Designing a minibinder against a DUF3291 domain-containing protein

The target was a DUF3291 domain-containing protein from Flavobacteriia.

Target sequence: MIAYISKNEFRNPMLGFKLNQQKAQLLKIAKRTKGFRGLQTKWSVNGVYFMTLWKSEEQLDAFLARTDVKEIFESRIKQIDVHTYRISAINFIPWREVIAMMSRHSNRLSAVN

Starting binder: DEDFLDEFDSPEIQELFRKMYEDMKKYYGDKEVRTFIALFKASYREARRLAKKNGLDDDDDDFVHAFMEIFFGRLGRYLLDDDIDEFLQ

Here is the predicted structure of the unmutated complex.
Amino acid sequence: MIAYISKNEFRNPMLGFKLNQQKAQLLKIAKRTKGFRGLQTKWSVNGVYFMTLWKSEEQLDAFLARTDVKEIFESRIKQIDVHTYRISAINFIPWREVIAMMSRHSNRLSAVN
Amino acid sequence: DEDFLDEFDSPEIQELFRKMYEDMKKYYGDKEVRTFIALFKASYREARRLAKKNGLDDDDDDFVHAFMEIFFGRLGRYLLDDDIDEFLQ
Repeated sequence: MIAYISKNEFRNPMLGFKLNQQKAQLLKIAKRTKGFRGLQTKWSVNGVYFMTLWKSEEQLDAFLARTDVKEIFESRIKQIDVHTYRISAINFIPWREVIAMMSRHSNRLSAVN
Repeated sequence: DEDFLDEFDSPEIQELFRKMYEDMKKYYGDKEVRTFIALFKASYREARRLAKKNGLDDDDDDFVHAFMEIFFGRLGRYLLDDDIDEFLQ
């Protein structure tokens, strides 16, 4: 299986309503999409992580290519910093590991000049 | 009304309240601001009850997650999405 993770950081916490709506819209579509295995979320005061689990990368790619999914992402709010990550997984990855991994990746990119 | 901020043991949640309160006062009337305050308090208390039941501290990441999930769910029912979009432009 594959996990698709998005880290959504906001400077303005009022954007939390929009992110929560976006999650609900994406979940509705994902539940009807072949290969979807589940959604988990992790909120902080600075943003939210979304993790979706898929049977295969091909099924994840088919979901992300949908016009209605693209429209949800294209309605994005300008003050949200979005980072995405894919990883092979047997199940949902523990949030401590996700957060550590994505922090390490961000720091590595910042160090490359 | 900031006199209930002492009720929050988390500096992160106090700062979150301050940021949202300033935006609420800027874009909404007194009734909406009072509703925001009431929902913030009610959501904090509910998350705290759940944390106590499960043995979680108020500064635990799972407590913050539960609070944010409850609060954004409740507040979204009282604010129009169009008003939020105008603010976020």

All structures and effects on binding described here came from computational prediction, not from laboratory measurement.

Mutant 1. The binder with Lys19Arg, His65Glu, Asp81Asn and Leu88Ile was predicted to bind far more weakly than the parent sequence, here the starting design. Arg19 and Ile88 gained contacts, but Glu65 lost the histidine's hydrogen bond to the backbone of target Trp43, and Asn81 let go of target Gln21. Binder Asp62 also lost its salt bridge to target Lys42. No single replacement could be blamed, and all were discarded.

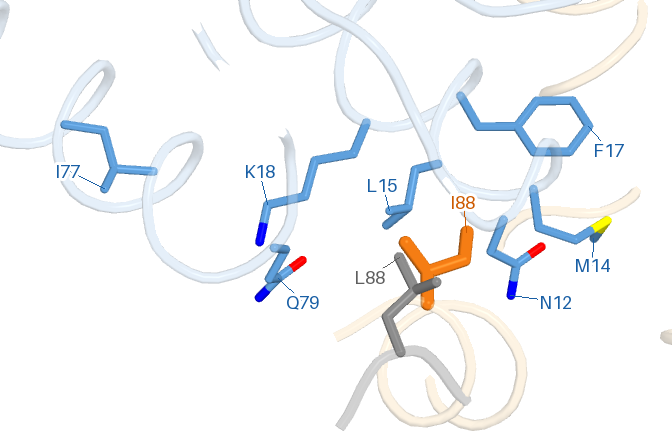
Leu88Ile near target Met14, Leu15 and Lys18, with the old side chain in gray, the new in orange and target residues in blue. Here and below, any dashes link polar atoms that lie close in one sampled model; only those that persist from model to model count as bonds in the text.

Mutant 2. Swapped into the parent sequence, Leu16Glu, Asp61Glu and Asp62Phe severely impaired predicted binding. No reliable bound arrangement emerged, so the new contacts were unknown. Placing a charge beside target Pro13 and removing the acid that paired with target Lys42 were both plausible causes.

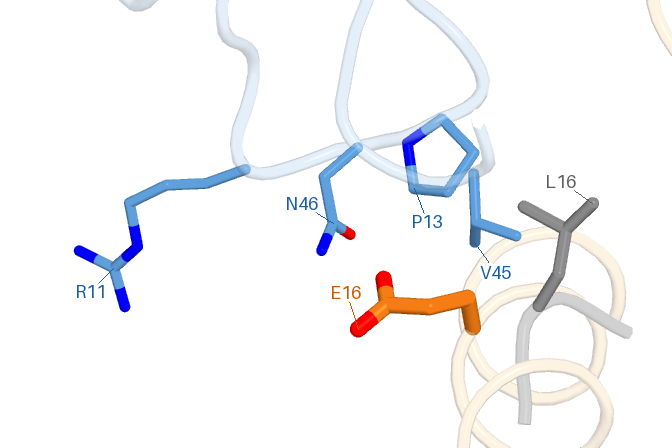
Leu16Glu with target Pro13 and Val45.

Mutant 3. Predicted affinity following His65Thr turned out lower. Threonine, in binder helix 4, kept the hydrogen bond to the backbone of target Trp43 but no longer lay against target Lys42, and nearby binder Met68 lost target Ser44 and Val45. The histidine apparently supplied useful shape as well as a hydrogen bond.

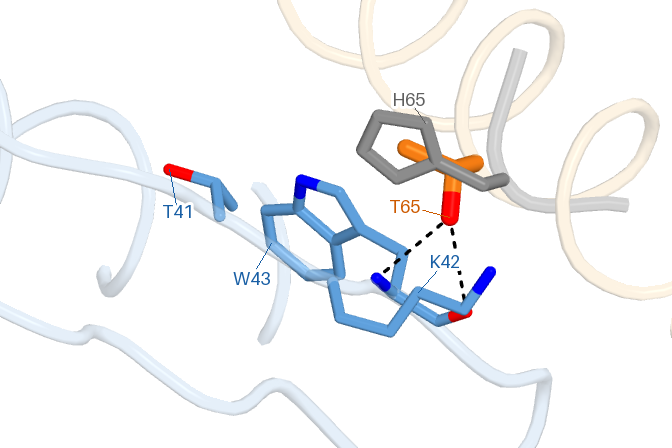
His65Thr with target Thr41, Lys42 and Trp43.

Mutant 4. The Leu16Tyr variant was predicted to bind worse and was dropped. Leucine, in helix 2, had rested on target Pro13, whereas tyrosine touched target Val45 instead. Binder Asp23 also lost its hydrogen bond to target Asn12. The larger ring probably fitted poorly beside the proline.

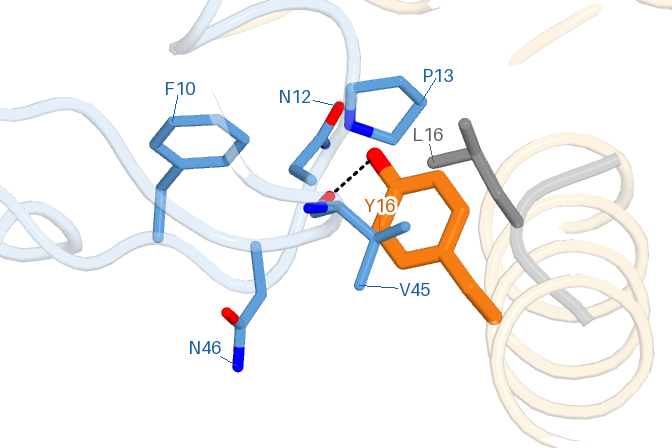
Leu16Tyr with target Pro13 and Val45.

Mutant 5. Applied to this binder, Leu88Asp was predicted to be beneficial, and it entered the parent sequence. Leucine, in helix 5, had touched target Leu15. Aspartate met the target loop at Ile77 and Lys78 and hydrogen-bonded to the backbone of Lys78 and Gln79. A carboxylate can accept bonds from exposed backbone amides, which probably explained its advantage.

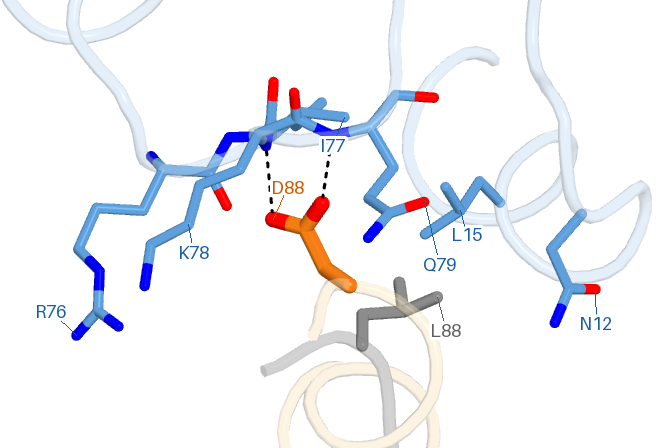
Leu88Asp with target Leu15, Ile77, Lys78 and Gln79.

Mutant 6. The binder with Ile84Leu was predicted to outbind the parent sequence and took its place. Both side chains lay against target Phe17 and Lys18, so the contacts did not explain the gain. Leucine, which branches farther from the backbone, may have sat more comfortably in helix 5.

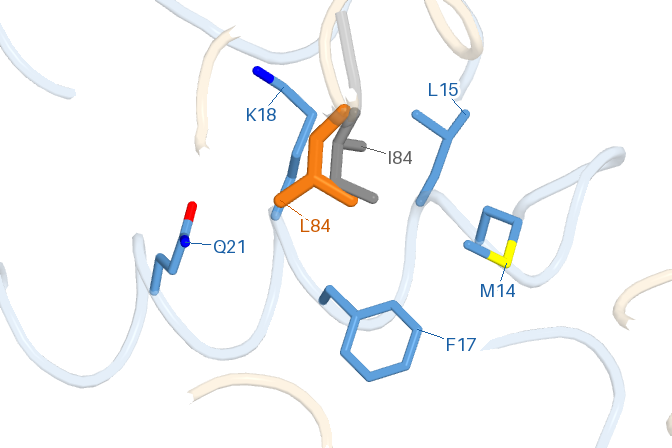
Ile84Leu with target Phe17 and Lys18.

Mutant 7. Introduced together, His65Gln, Gly73Gln, Gly76Tyr and Phe87Leu sharply weakened predicted binding, and the binder could not be placed with confidence. His65 had held the target strand, and Phe87 had covered target Asn12, Met14 and Leu15. The glycines had only grazed target Asn20 and Phe17, but larger residues there may have crowded that helix. These possibilities could not be separated.

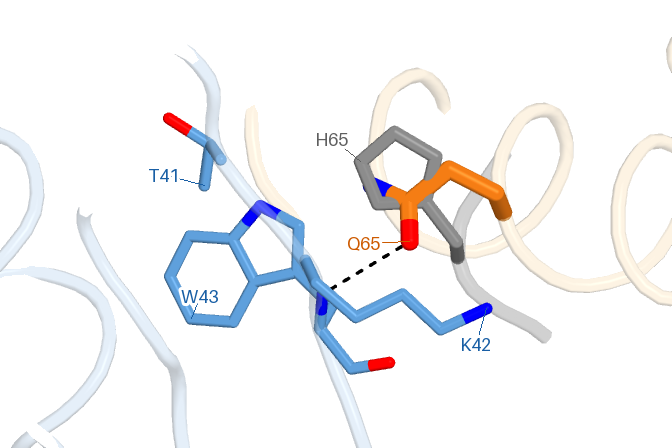
His65Gln with target Lys42 and Trp43.

Mutant 8. Computed affinity after Met68Ser was lower. Methionine had stretched from helix 4 across target Trp43, Ser44 and Val45, while serine reached only Trp43. A short polar side chain seemed unable to cover this strand as the long, flexible one had.

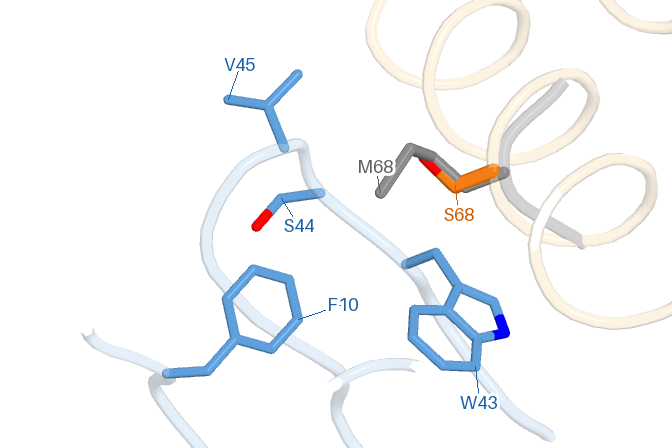
Met68Ser with target Trp43, Ser44 and Val45.

Mutant 9. The variant with Lys19Arg, Asp23Ser and Phe72Leu was predicted to bind better and became the parent sequence. Lysine had only brushed target Pro13, whereas Arg19 rested on it and hydrogen-bonded to the backbone of target Arg11. Ser23 stayed against target Met14 but gave up the bond to Asn12. Leu72 kept the phenylalanine's partners, target Gly16, Phe17 and Trp43. Arg19 had also appeared in mutant 1, so its hydrogen bond was no guarantee of improvement.

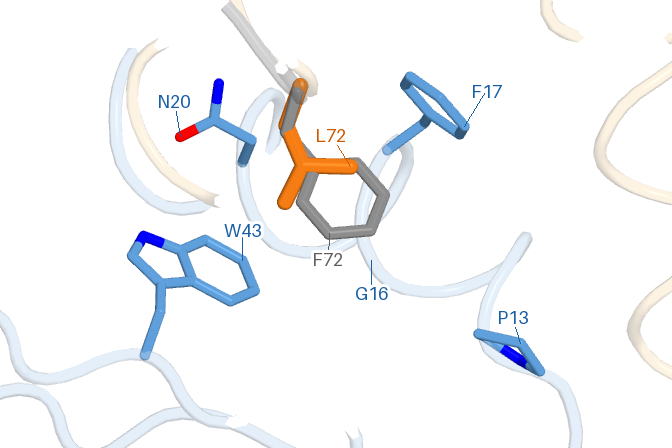
Phe72Leu with target Gly16, Phe17 and Trp43.

Mutant 10. On its own, the reversal Leu72Phe was predicted to be detrimental, so leucine stayed. The ring touched the same target residues, and binder Ser23 even gained a hydrogen bond to target Asn12. The contacts did not account for the loss, but this isolated comparison suggested that Leu72 had contributed to the previous gain.

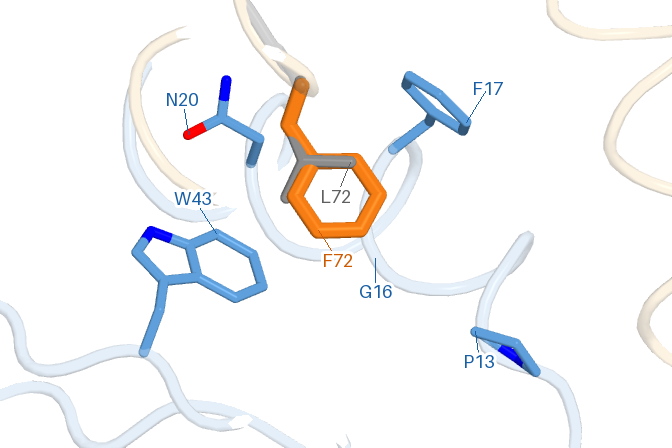
Leu72Phe with target Gly16, Phe17 and Trp43.

Mutant 11. The binder with Phe87Tyr was predicted to fall far short of the parent sequence. Phenylalanine had covered target Asn12, Met14 and Leu15, but tyrosine made no lasting contact. Binder Met20 and Phe71 also lost target Phe17, and binder Asp81 lost target Gln21. The added hydroxyl may have been hard to accommodate on this largely nonpolar patch.

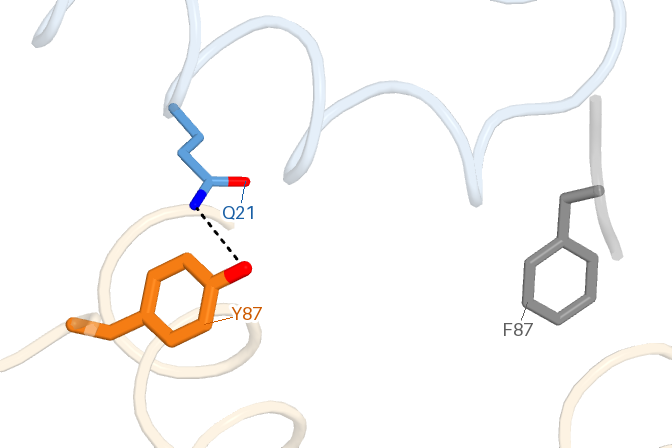
Phe87Tyr with target Gln21, the old binder overlaid on the new pose.

Mutant 12. Swapped into the parent sequence, Leu5Ala, Ile37Val, Leu72Phe and Leu75Met left predicted binding about the same and were not kept. Binder positions 5 and 37 stayed off the interface, while 72 and 75 kept their partners, including target Phe17. Since Leu72Phe alone had been unfavorable, another replacement may have offset it, though the contacts did not show which.

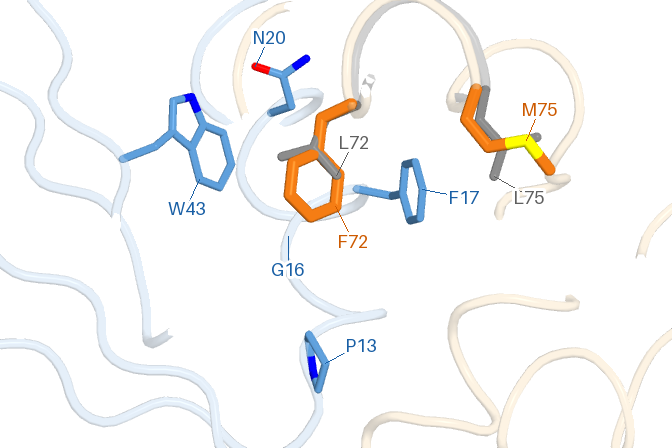
Leu72Phe and Leu75Met with target Gly16, Phe17 and Trp43.

Mutant 13. Predicted affinity following Arg45Glu was essentially unchanged, and the parent sequence stood. Neither side chain at this helix 3 position engaged the target, which probably explained why reversing the charge mattered so little.

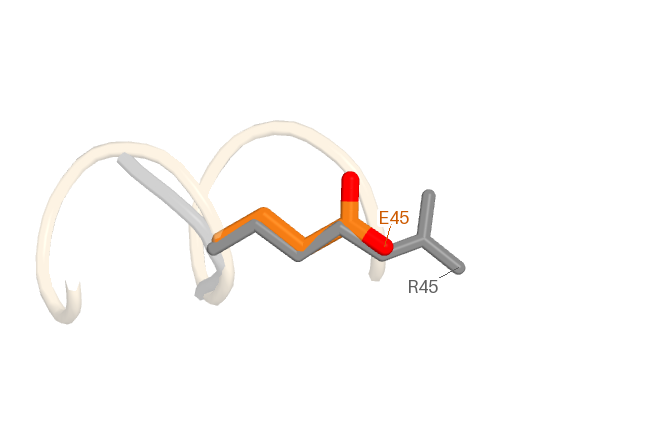
Arg45Glu, with no target residue near enough to be drawn.

Mutant 14. The variant with Phe71Asn, Asp88Tyr and Gln89Glu was predicted to bind far worse and was dropped. Asn71 scarcely reached target Phe17, which the phenylalanine had pressed against. Tyr88 still touched target Leu15 and Ile77 but lost the bonds to the backbone of Lys78 and Gln79, and Glu89 also released Gln79. Nonpolar packing and polar anchoring weakened together, so their shares were unclear.

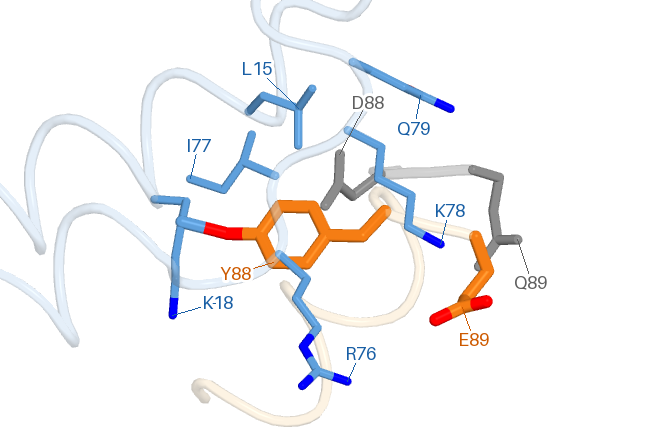
Asp88Tyr and Gln89Glu with target Leu15, Ile77, Lys78 and Gln79.

Mutant 15. Applied together, Met24Leu, Val64Trp, His65Asn and Met68Val were predicted to be strongly detrimental. Leu24 still touched target Met14, and both Trp64 and Asn65 hydrogen-bonded to the backbone of target Trp43. However, Asn65 lost target Thr41 and Lys42, and Val68 lost Ser44. As in mutants 3 and 8, shorter residues covered less of the strand, a possible contributor to the decline.

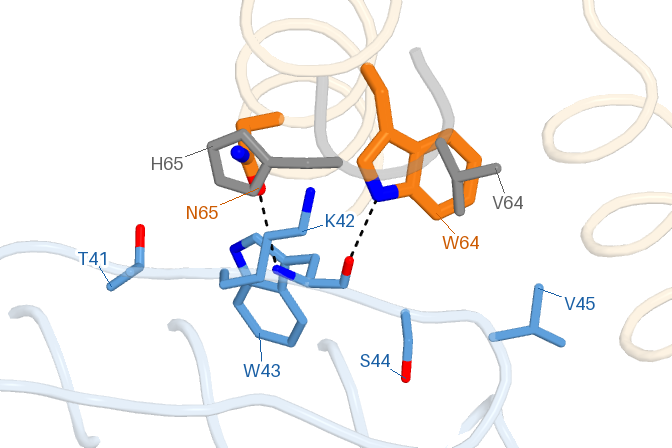
His65Asn and Val64Trp with the target stretch from Thr41 to Val45.

Mutant 16. The binder with Leu16Pro was predicted to underperform the parent sequence by a wide margin. Leucine had spanned target Pro13 and Val45, whereas proline met Val45 and Asn46. The binder shifted, and its Arg19 lost target Arg11 and Pro13. Proline lacks the amide hydrogen that helical bonding needs, so it probably distorted helix 2.

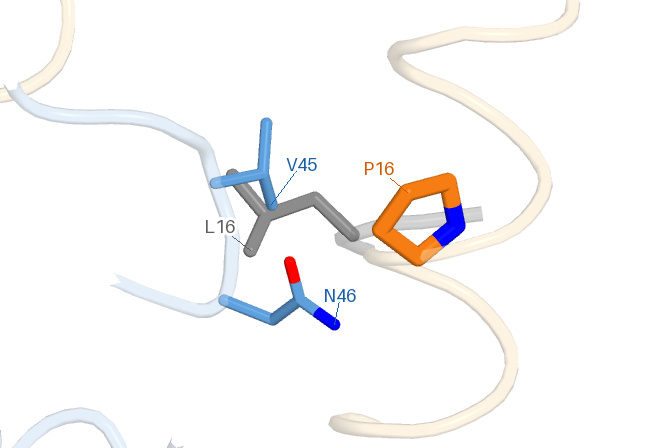
Leu16Pro with target Val45 and Asn46, the old binder overlaid on the new pose.

Mutant 17. Swapped in as a set, Tyr27Phe, Asp58Val, Leu75Met and Leu80Thr boosted predicted binding, giving a new parent sequence. Only position 75 touched the target, at Phe17 both before and after. Elsewhere, binder Leu84 reached target Gln21, and binder Asp88 formed a salt bridge with target Lys18. Binder Phe87 gained a backbone hydrogen bond to target Asn12 but lost some packing. The benefit may have been indirect and could not be assigned to one replacement.

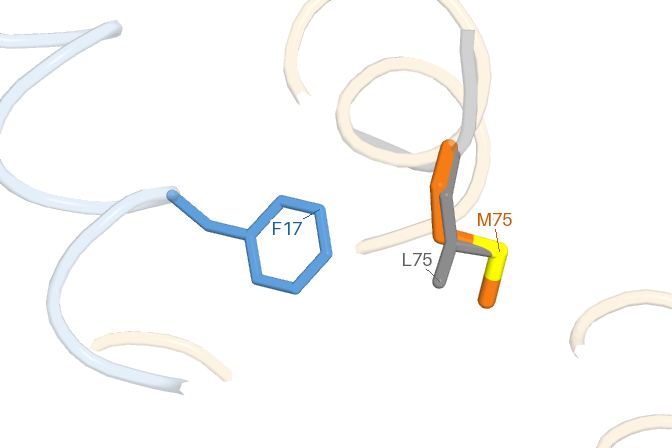
Leu75Met with target Phe17.

Mutant 18. Computed affinity following Leu72Trp turned out lower, so leucine was retained. Tryptophan touched the same target residues, Gly16, Phe17, Asn20 and Trp43, while binder Leu84 lost target Gln21. Together with mutant 10, this suggested that extra aromatic bulk brought no advantage in this hollow.

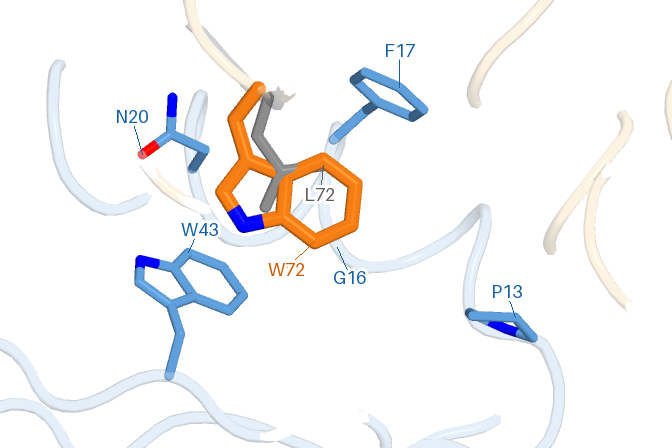
Leu72Trp with target Gly16, Phe17, Asn20 and Trp43.

The best design was therefore mutant 17, which also carried the replacements from mutants 5, 6 and 9. It was predicted to bind far better than the starting design, with a confidently modelled interface.

Final binder: DEDFLDEFDSPEIQELFRRMYESMKKFYGDKEVRTFIALFKASYREARRLAKKNGLDVDDDDFVHAFMEIFLGRMGRYLTDDDLDEFDQ

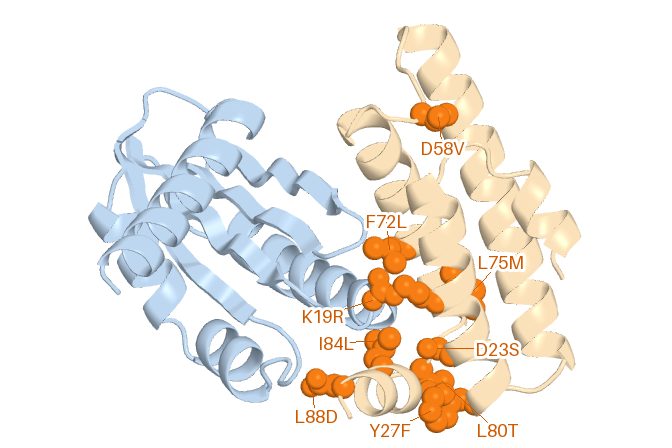
The final complex, with the target in pale blue, the binder in pale orange and side chains that differ from the start as orange spheres.

The predictions favored nonpolar cover for the target helix from Pro13 to Phe17. Binder Leu16, Met20, Met24 and Phe87 covered target Pro13 and Met14, while binder Phe71, Leu72, Met75, Leu79 and Leu84 surrounded target Phe17. Single replacements supported leucine at 16, 72 and 84 and phenylalanine at 87. Along the target strand, the predictions favored His65 for its shape and backbone hydrogen bond, and the long Met68 for its reach.

Polar residues anchored the edges. The best supported was binder Asp88, bonded to the backbone of target Lys78 and Gln79. Binder Asp61 and Asp62 paired with target Lys42, binder Asp85 and Asp88 with target Lys18, and binder Arg19 with the backbone of target Arg11, although these pairings were not tested in isolation. The predictions argued against proline or tyrosine at binder position 16, short substitutes at 65 and 68, aromatic rings at 72 and tyrosine at 87.